The target was a carrier domain-containing protein from Streptomyces.

Target sequence: MEAQEEIERWVLSVCEKIGLRAADVNADFFEAGGNSLAAMKIISQAEETFGEDALPPDDLFSRSTVREIAACILANSGRAPVTSES

Starting minibinder sequence: ENIEELLKKAKSGNGSPEDVLDELQDFIDELEKEVDPDDEDEKEYFEGMKFFLKKFKKYLKSGGYSEETLQILLFMLIELIIMFIEYKENQ

All structures and binding effects described here were predicted from modelled interfaces, and none was measured.

The first round introduced F51R+E79A into the binder, and the result was a large decline in predicted binding. In the parent, F51 on helix 3 lay against target M40, I43 and S44, while E79 on helix 4 hydrogen-bonded to target S36, including its backbone. The variant could not be placed reliably on the target. Putting a charge on a mostly nonpolar patch and removing hydrogen bonds could each have hurt, and the starting design remained the parent.

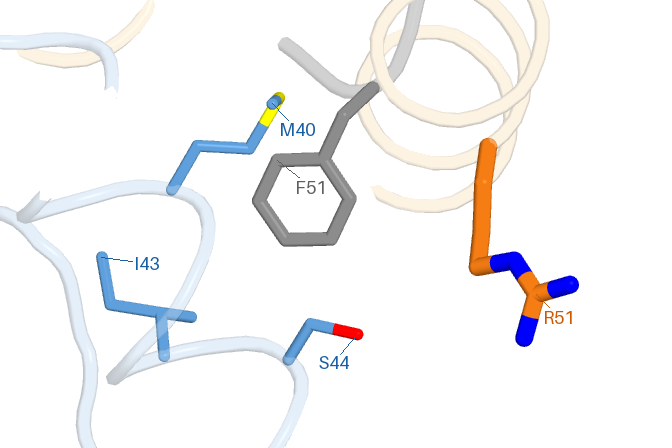
F51R beside target M40, I43 and S44, with the old side chain in gray, the new one in orange and target residues in blue. These views use one predicted model apiece and draw its polar contacts as dashes; the description keeps to bonds found in a majority of the models.

Once F51M+M76K+L80W was introduced, the modelled interaction weakened sharply, and no dependable pose emerged. Besides the F51 packing, these substitutions disturbed binder M76, which had touched target S36 and F61, and binder L80, which had rested on target S36 and L37. A buried lysine or an oversized tryptophan was a plausible cause, but the effects could not be separated.

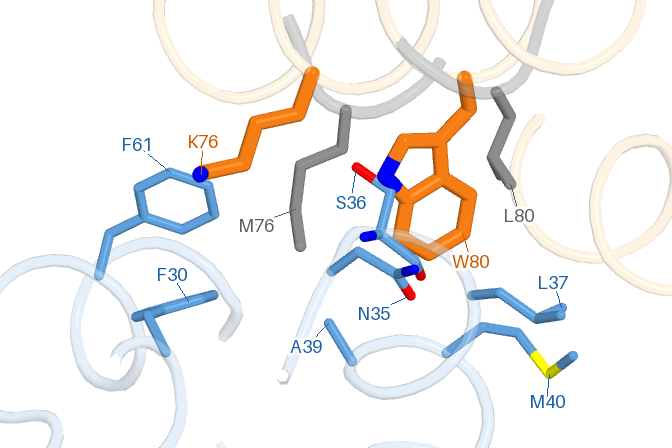
L80W and M76K, overlaid on the parent's pose, near target S36, L37, M40 and F61.

The E68Y variant was compared with the parent, and its predicted binding was judged about equivalent. E68, on binder helix 4, had made no lasting contact, whereas the tyrosine leaned on target D58. An added contact did not guarantee a gain, and the substitution was not kept.

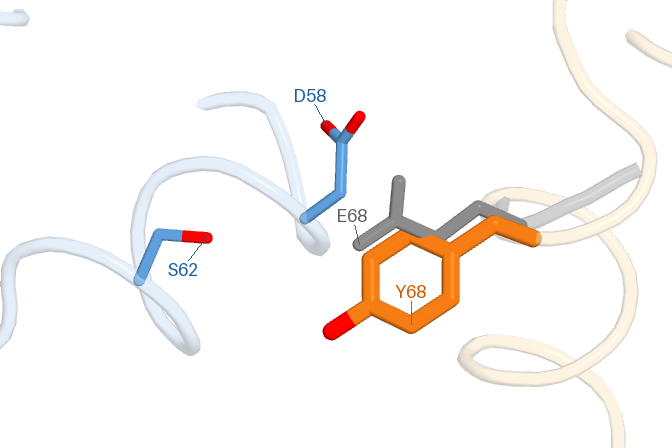
E68Y with target D58 and S62.

Introducing F75R gave no real shift in predicted binding. The binder's phenylalanine had packed against target F61, which the arginine only grazed, and binder E79 lost its hydrogen bond to the backbone of target S36. This suggested that the ring at position 75 was dispensable. The parent was retained.

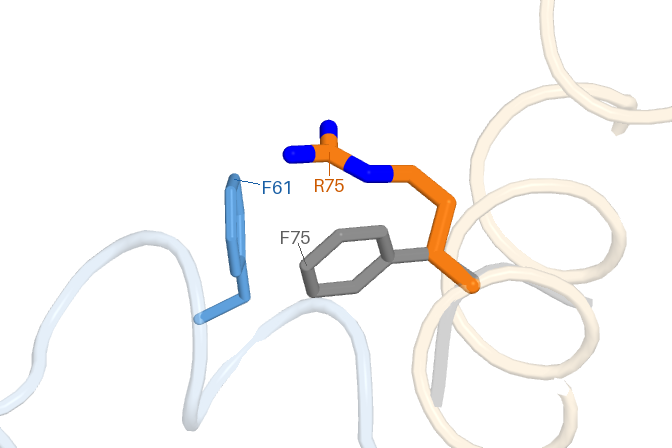
F75R beside target F61.

With E1S in place, the modelled interaction strengthened, and this variant became the parent. Neither glutamate nor serine at the binder's N-terminus touched the target consistently, so the contacts did not explain the gain.

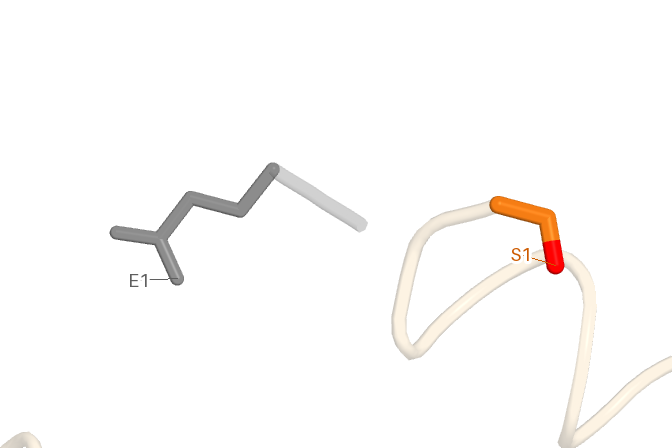
E1S, with the old binder overlaid on the new pose and no target residue close enough to draw.

The T69A+I72V variant was judged a better binder in the predictions and became the next parent. On binder helix 4, T69 had hydrogen-bonded to target D58, and alanine gave up that bond while staying in contact. V72 kept the isoleucine's packing on target D58 and F61 and also reached P57. Smaller side chains may have let the helix sit more snugly, though neither substitution could be credited alone.

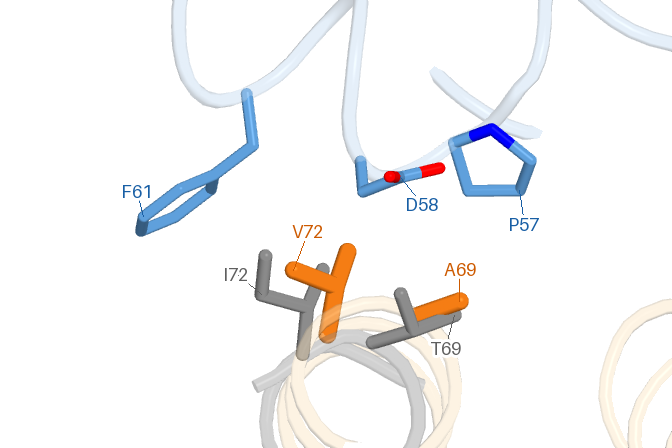
I72V and T69A against target P57, D58 and F61.

Introducing F51Y+A69V brought a decline in predicted binding, and the pair was dropped. Binder Y51 preserved the packing on target M40, I43 and S44 and added a hydrogen bond to target E47, while V69 still touched target D58. No lost contact accounted for the result. The hydroxyl may have been costly to shield from water, or the valine too bulky.

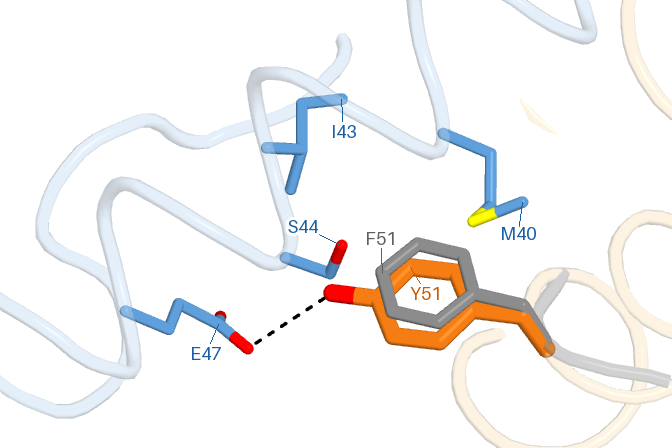
F51Y among target M40, I43, S44 and E47.

Once G48F was introduced, the modelled interaction weakened greatly. The glycine on binder helix 3 had only brushed target M40, whereas the ring pressed on target L37 and K41. Binder M76, L80 and M83 picked up contacts, but binder E44 lost its salt bridge to target K41, F51 lost target M40, and F52 lost target A39. The ring appeared to act as a wedge, displacing better interactions than it made.

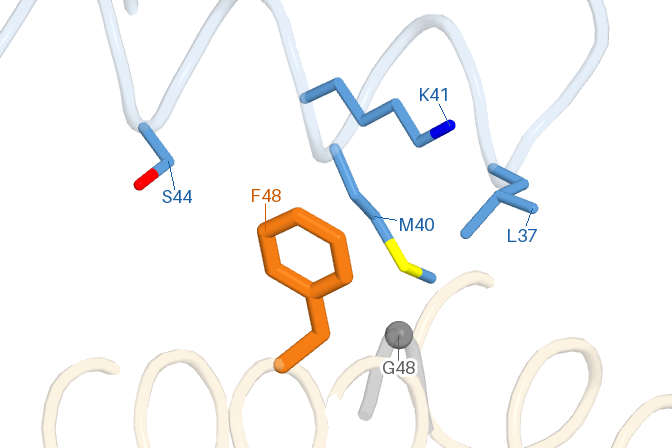
G48F near target L37, M40, K41 and S44.

The F51I variant was judged worse than the parent in predicted binding. Isoleucine kept target M40 but no longer reached I43 or S44, and binder F52 and M76 slipped off target A39 and S36, respectively. Hydrophobicity alone seemed insufficient here, as the shorter, branched side chain could not cover the surface that the flat ring had spanned.

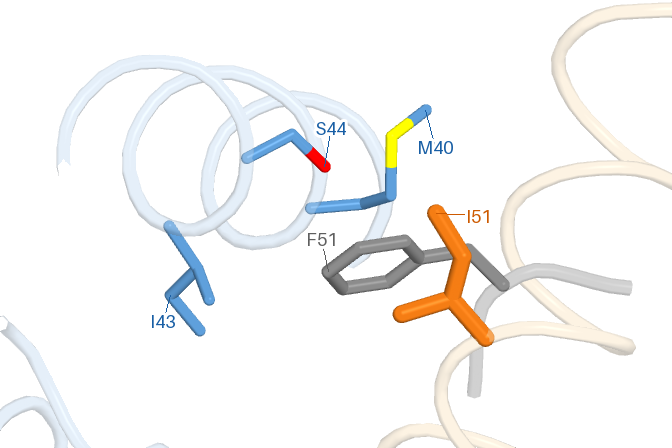
F51I with target M40, I43 and S44.

Introducing E68Y+L73I+M76F improved predicted binding, and all three substitutions were carried forward. In the parent, binder M76 had touched target S36 and A39. F76 held those contacts and the backbone hydrogen bond to S36, and extended to target F30, P57 and F61. Binder I73 rested on target P57 as leucine had, while Y68 packed on target D58 and hydrogen-bonded to S62. Better filling of the hydrophobic pocket by F76 was an appealing explanation, since E68Y alone had been neutral in an earlier parent, but this round did not isolate it.

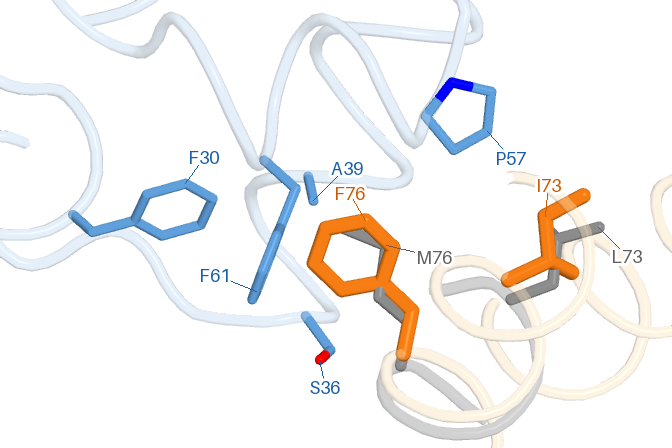
M76F and L73I with target F30, S36, A39, P57 and F61.

After G48A+F75K was introduced, the modelled interaction persisted essentially unaltered, and the parent stayed. Binder A48 turned a glancing contact with target M40 into proper packing, and K75 lay against target F61, presumably through its hydrocarbon stem. Position 48 apparently had room for a methyl group, and position 75 again tolerated a long, positively charged side chain.

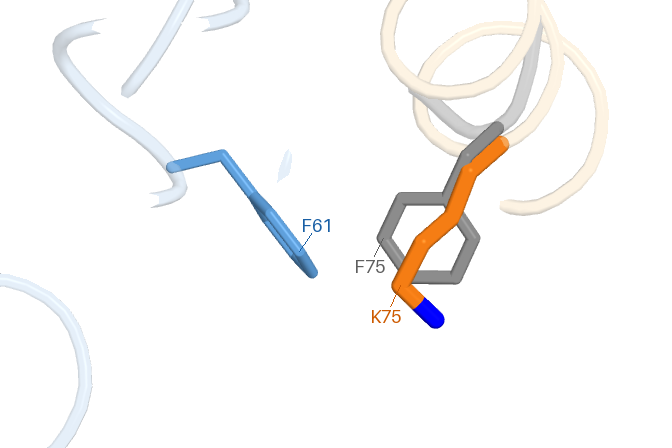
F75K beside target F61.

The Y45N+G48F+M83L variant was judged far worse in predicted binding. Binder N45 gave up the tyrosine's packing on target L37, and L83 lost the methionine's faint touch on target N35. F48 pushed against target L37, M40 and K41. Although binder F51 and F76 found new contacts, binder E44 came away from target L37 and K41, and F51 from M40. The resemblance to G48F alone suggested that the ring was again much of the problem.

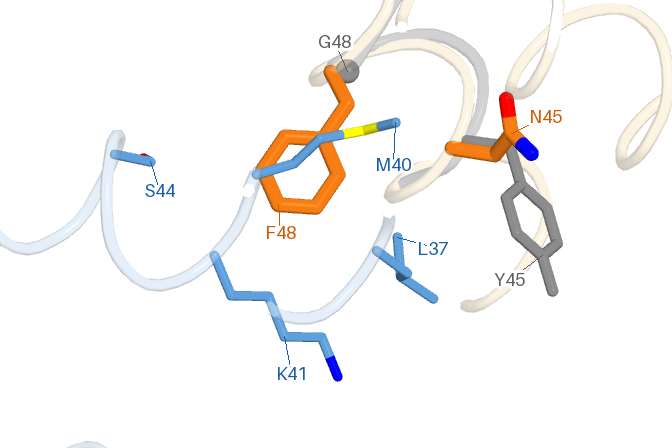
G48F and Y45N near target L37, M40, K41 and S44, with the old binder overlaid on the new pose.

Introducing E40P+L77M+E79D produced no appreciable shift in predicted binding, and the set was not adopted. Binder positions 40 and 77 had no stable target contact before or after. The shorter D79 still hydrogen-bonded to target S36, although the bond to that residue's backbone disappeared, as did the backbone hydrogen bond between binder F76 and S36.

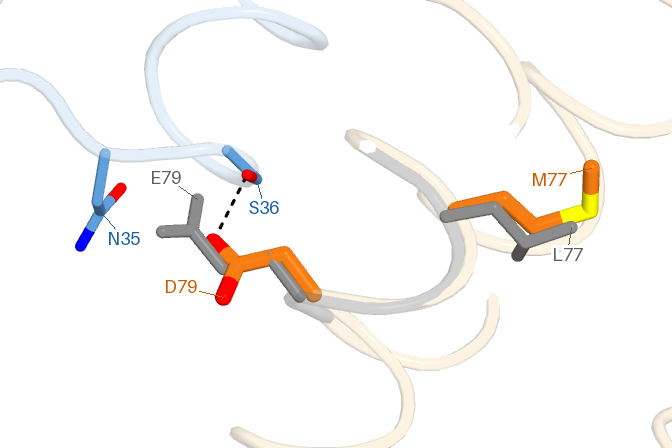
E79D and L77M, shown with target N35 and S36.

Once L80Y was introduced, the modelled interaction weakened markedly. Like leucine, the tyrosine packed on target S36 and L37, and it added hydrogen bonds to their backbone and a contact with M40. However, binder F76 lost target F30 and its backbone bond to S36, and binder F52 lost target A39. The larger side chain probably pried its neighbors out of place, at a cost its own bonds could not repay.

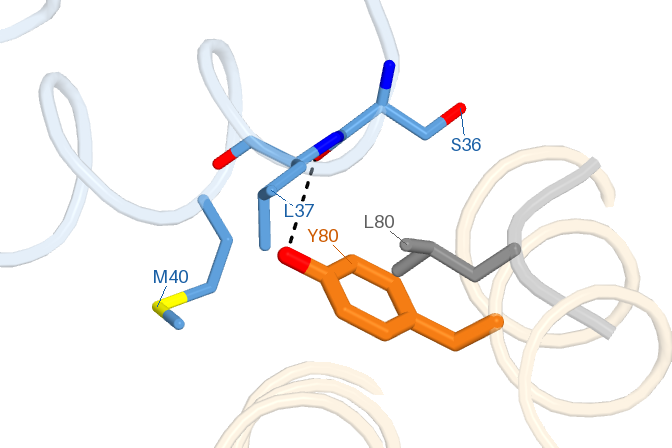
L80Y against target S36, L37 and M40.

The F75N+L80Q variant was judged much worse in predicted binding and yielded no trustworthy pose. Polar amides replaced the binder's nonpolar contacts with target F61 and with S36 and L37. Because position 75 had tolerated change and position 80 had not, L80Q was the likelier cause, although the short asparagine might also have contributed.

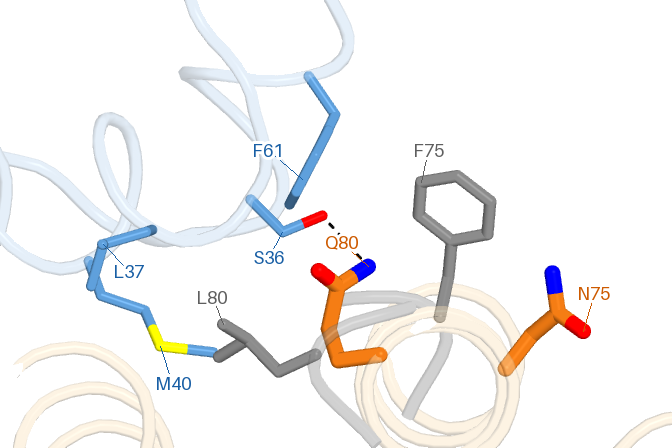
L80Q and F75N with target S36, L37, M40 and F61.

Introducing E44I+I73E led to a decline in predicted binding. Binder I44 still touched target L37 but could not form the glutamate's salt bridge with K41. Binder E73 remained against target P57, while neighboring V72 lost its hold on that proline. Either the missing charge pair or a new acid close to target D58 could have been responsible.

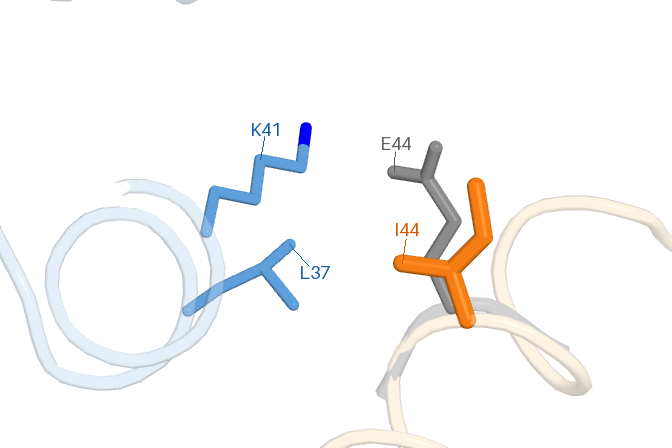
E44I beside target L37 and K41.

With E79Q+L80H in place, the modelled interaction weakened. Binder Q79 lost the glutamate's hydrogen bonds and scarcely reached target S36. H80 packed on target S36 and L37 and made its own hydrogen bond to S36, but the backbone bond from binder F76 was lost. The site seemed to prefer an acid paired with a compact nonpolar neighbor.

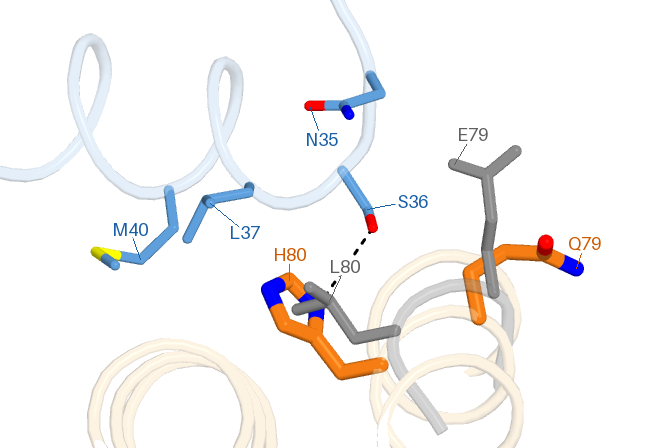
L80H and E79Q near target N35, S36, L37 and M40.

The E47K+G48A variant was judged about equal to the parent in predicted binding and was not kept. Binder residue 47 only skimmed target M40 with either charge, suggesting a peripheral role. Binder A48 again packed on M40 without evident benefit.

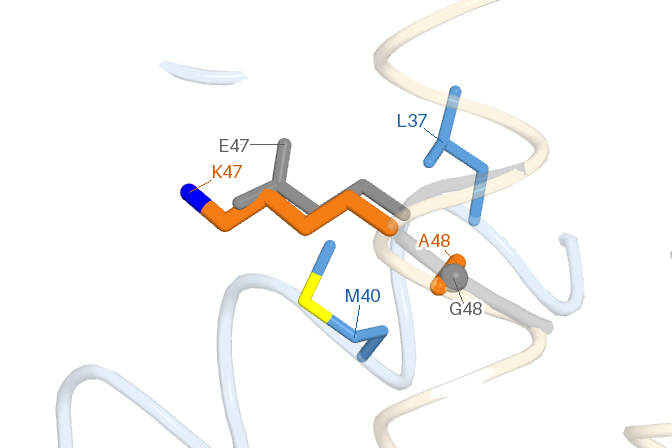
G48A and E47K with target L37 and M40.

Introducing E79D alone left predicted binding about where it had been. As before, the binder's aspartate packed on target S36 and hydrogen-bonded to it, while the bond to the S36 backbone and the backbone bond from binder F76 were lost. A shorter acid appeared sufficient, and the parent was retained.

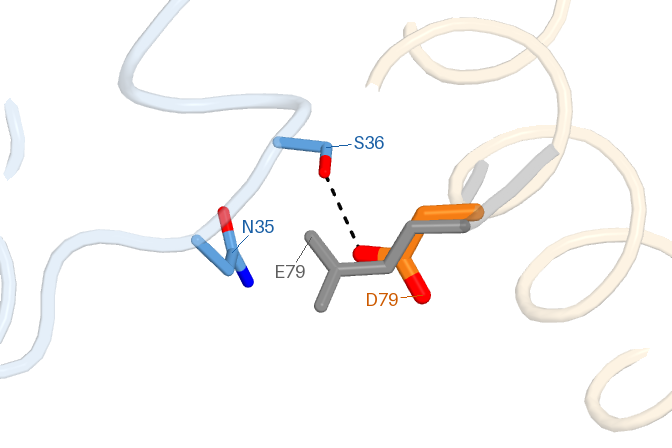
E79D beside target N35 and S36.

The best design overall was the parent established in round ten, carrying E1S+E68Y+T69A+I72V+L73I+M76F. It was predicted to bind far better than the starting design, and its interface was modelled with confidence.

Final sequence: SNIEELLKKAKSGNGSPEDVLDELQDFIDELEKEVDPDDEDEKEYFEGMKFFLKKFKKYLKSGGYSEYALQVILFFLIELIIMFIEYKENQ

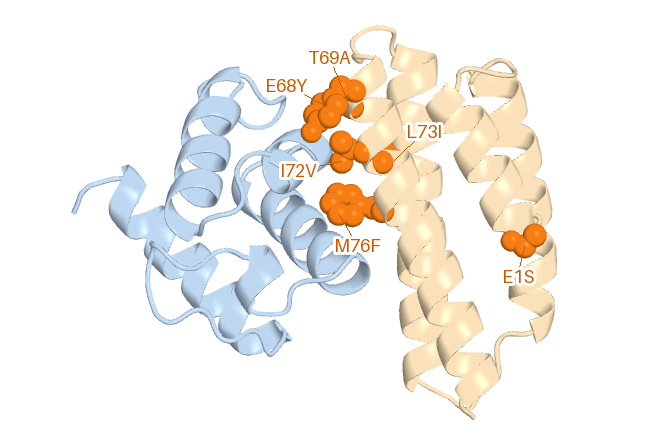
The final complex, with the target in pale blue, the binder in pale orange and the side chains that differ from the start as orange spheres.

Overall, the predictions favored a closely fitted nonpolar core from binder helices 3 and 4. Phenylalanines at 51 and 52 covered the target helix around A39, M40, I43 and S44, and a third at 76 reached between target F30, S36, A39, P57 and F61. Leucine at 80 suited target S36 and L37, with binder Y45 also covering L37. Against target P57, D58 and F61, the favored combination was alanine at 69, valine at 72 and isoleucine at 73, with Y68 bonding to target S62.

Around that core, the predictions favored an acid of either length at binder position 79 for target S36, and glutamate at 44 for target K41. Binder K55 formed salt bridges with target E47 and D53, and binder K58 with target E52 and D53, although neither lysine was varied. Binder positions 47 and 75 accepted positively charged residues.

The changes to avoid were a bulky ring at binder position 48, where glycine or alanine fitted, and replacement of F51 or L80, since every variant altering either was predicted to bind worse. New contacts and hydrogen bonds were not favored when they came at the expense of the surrounding packing.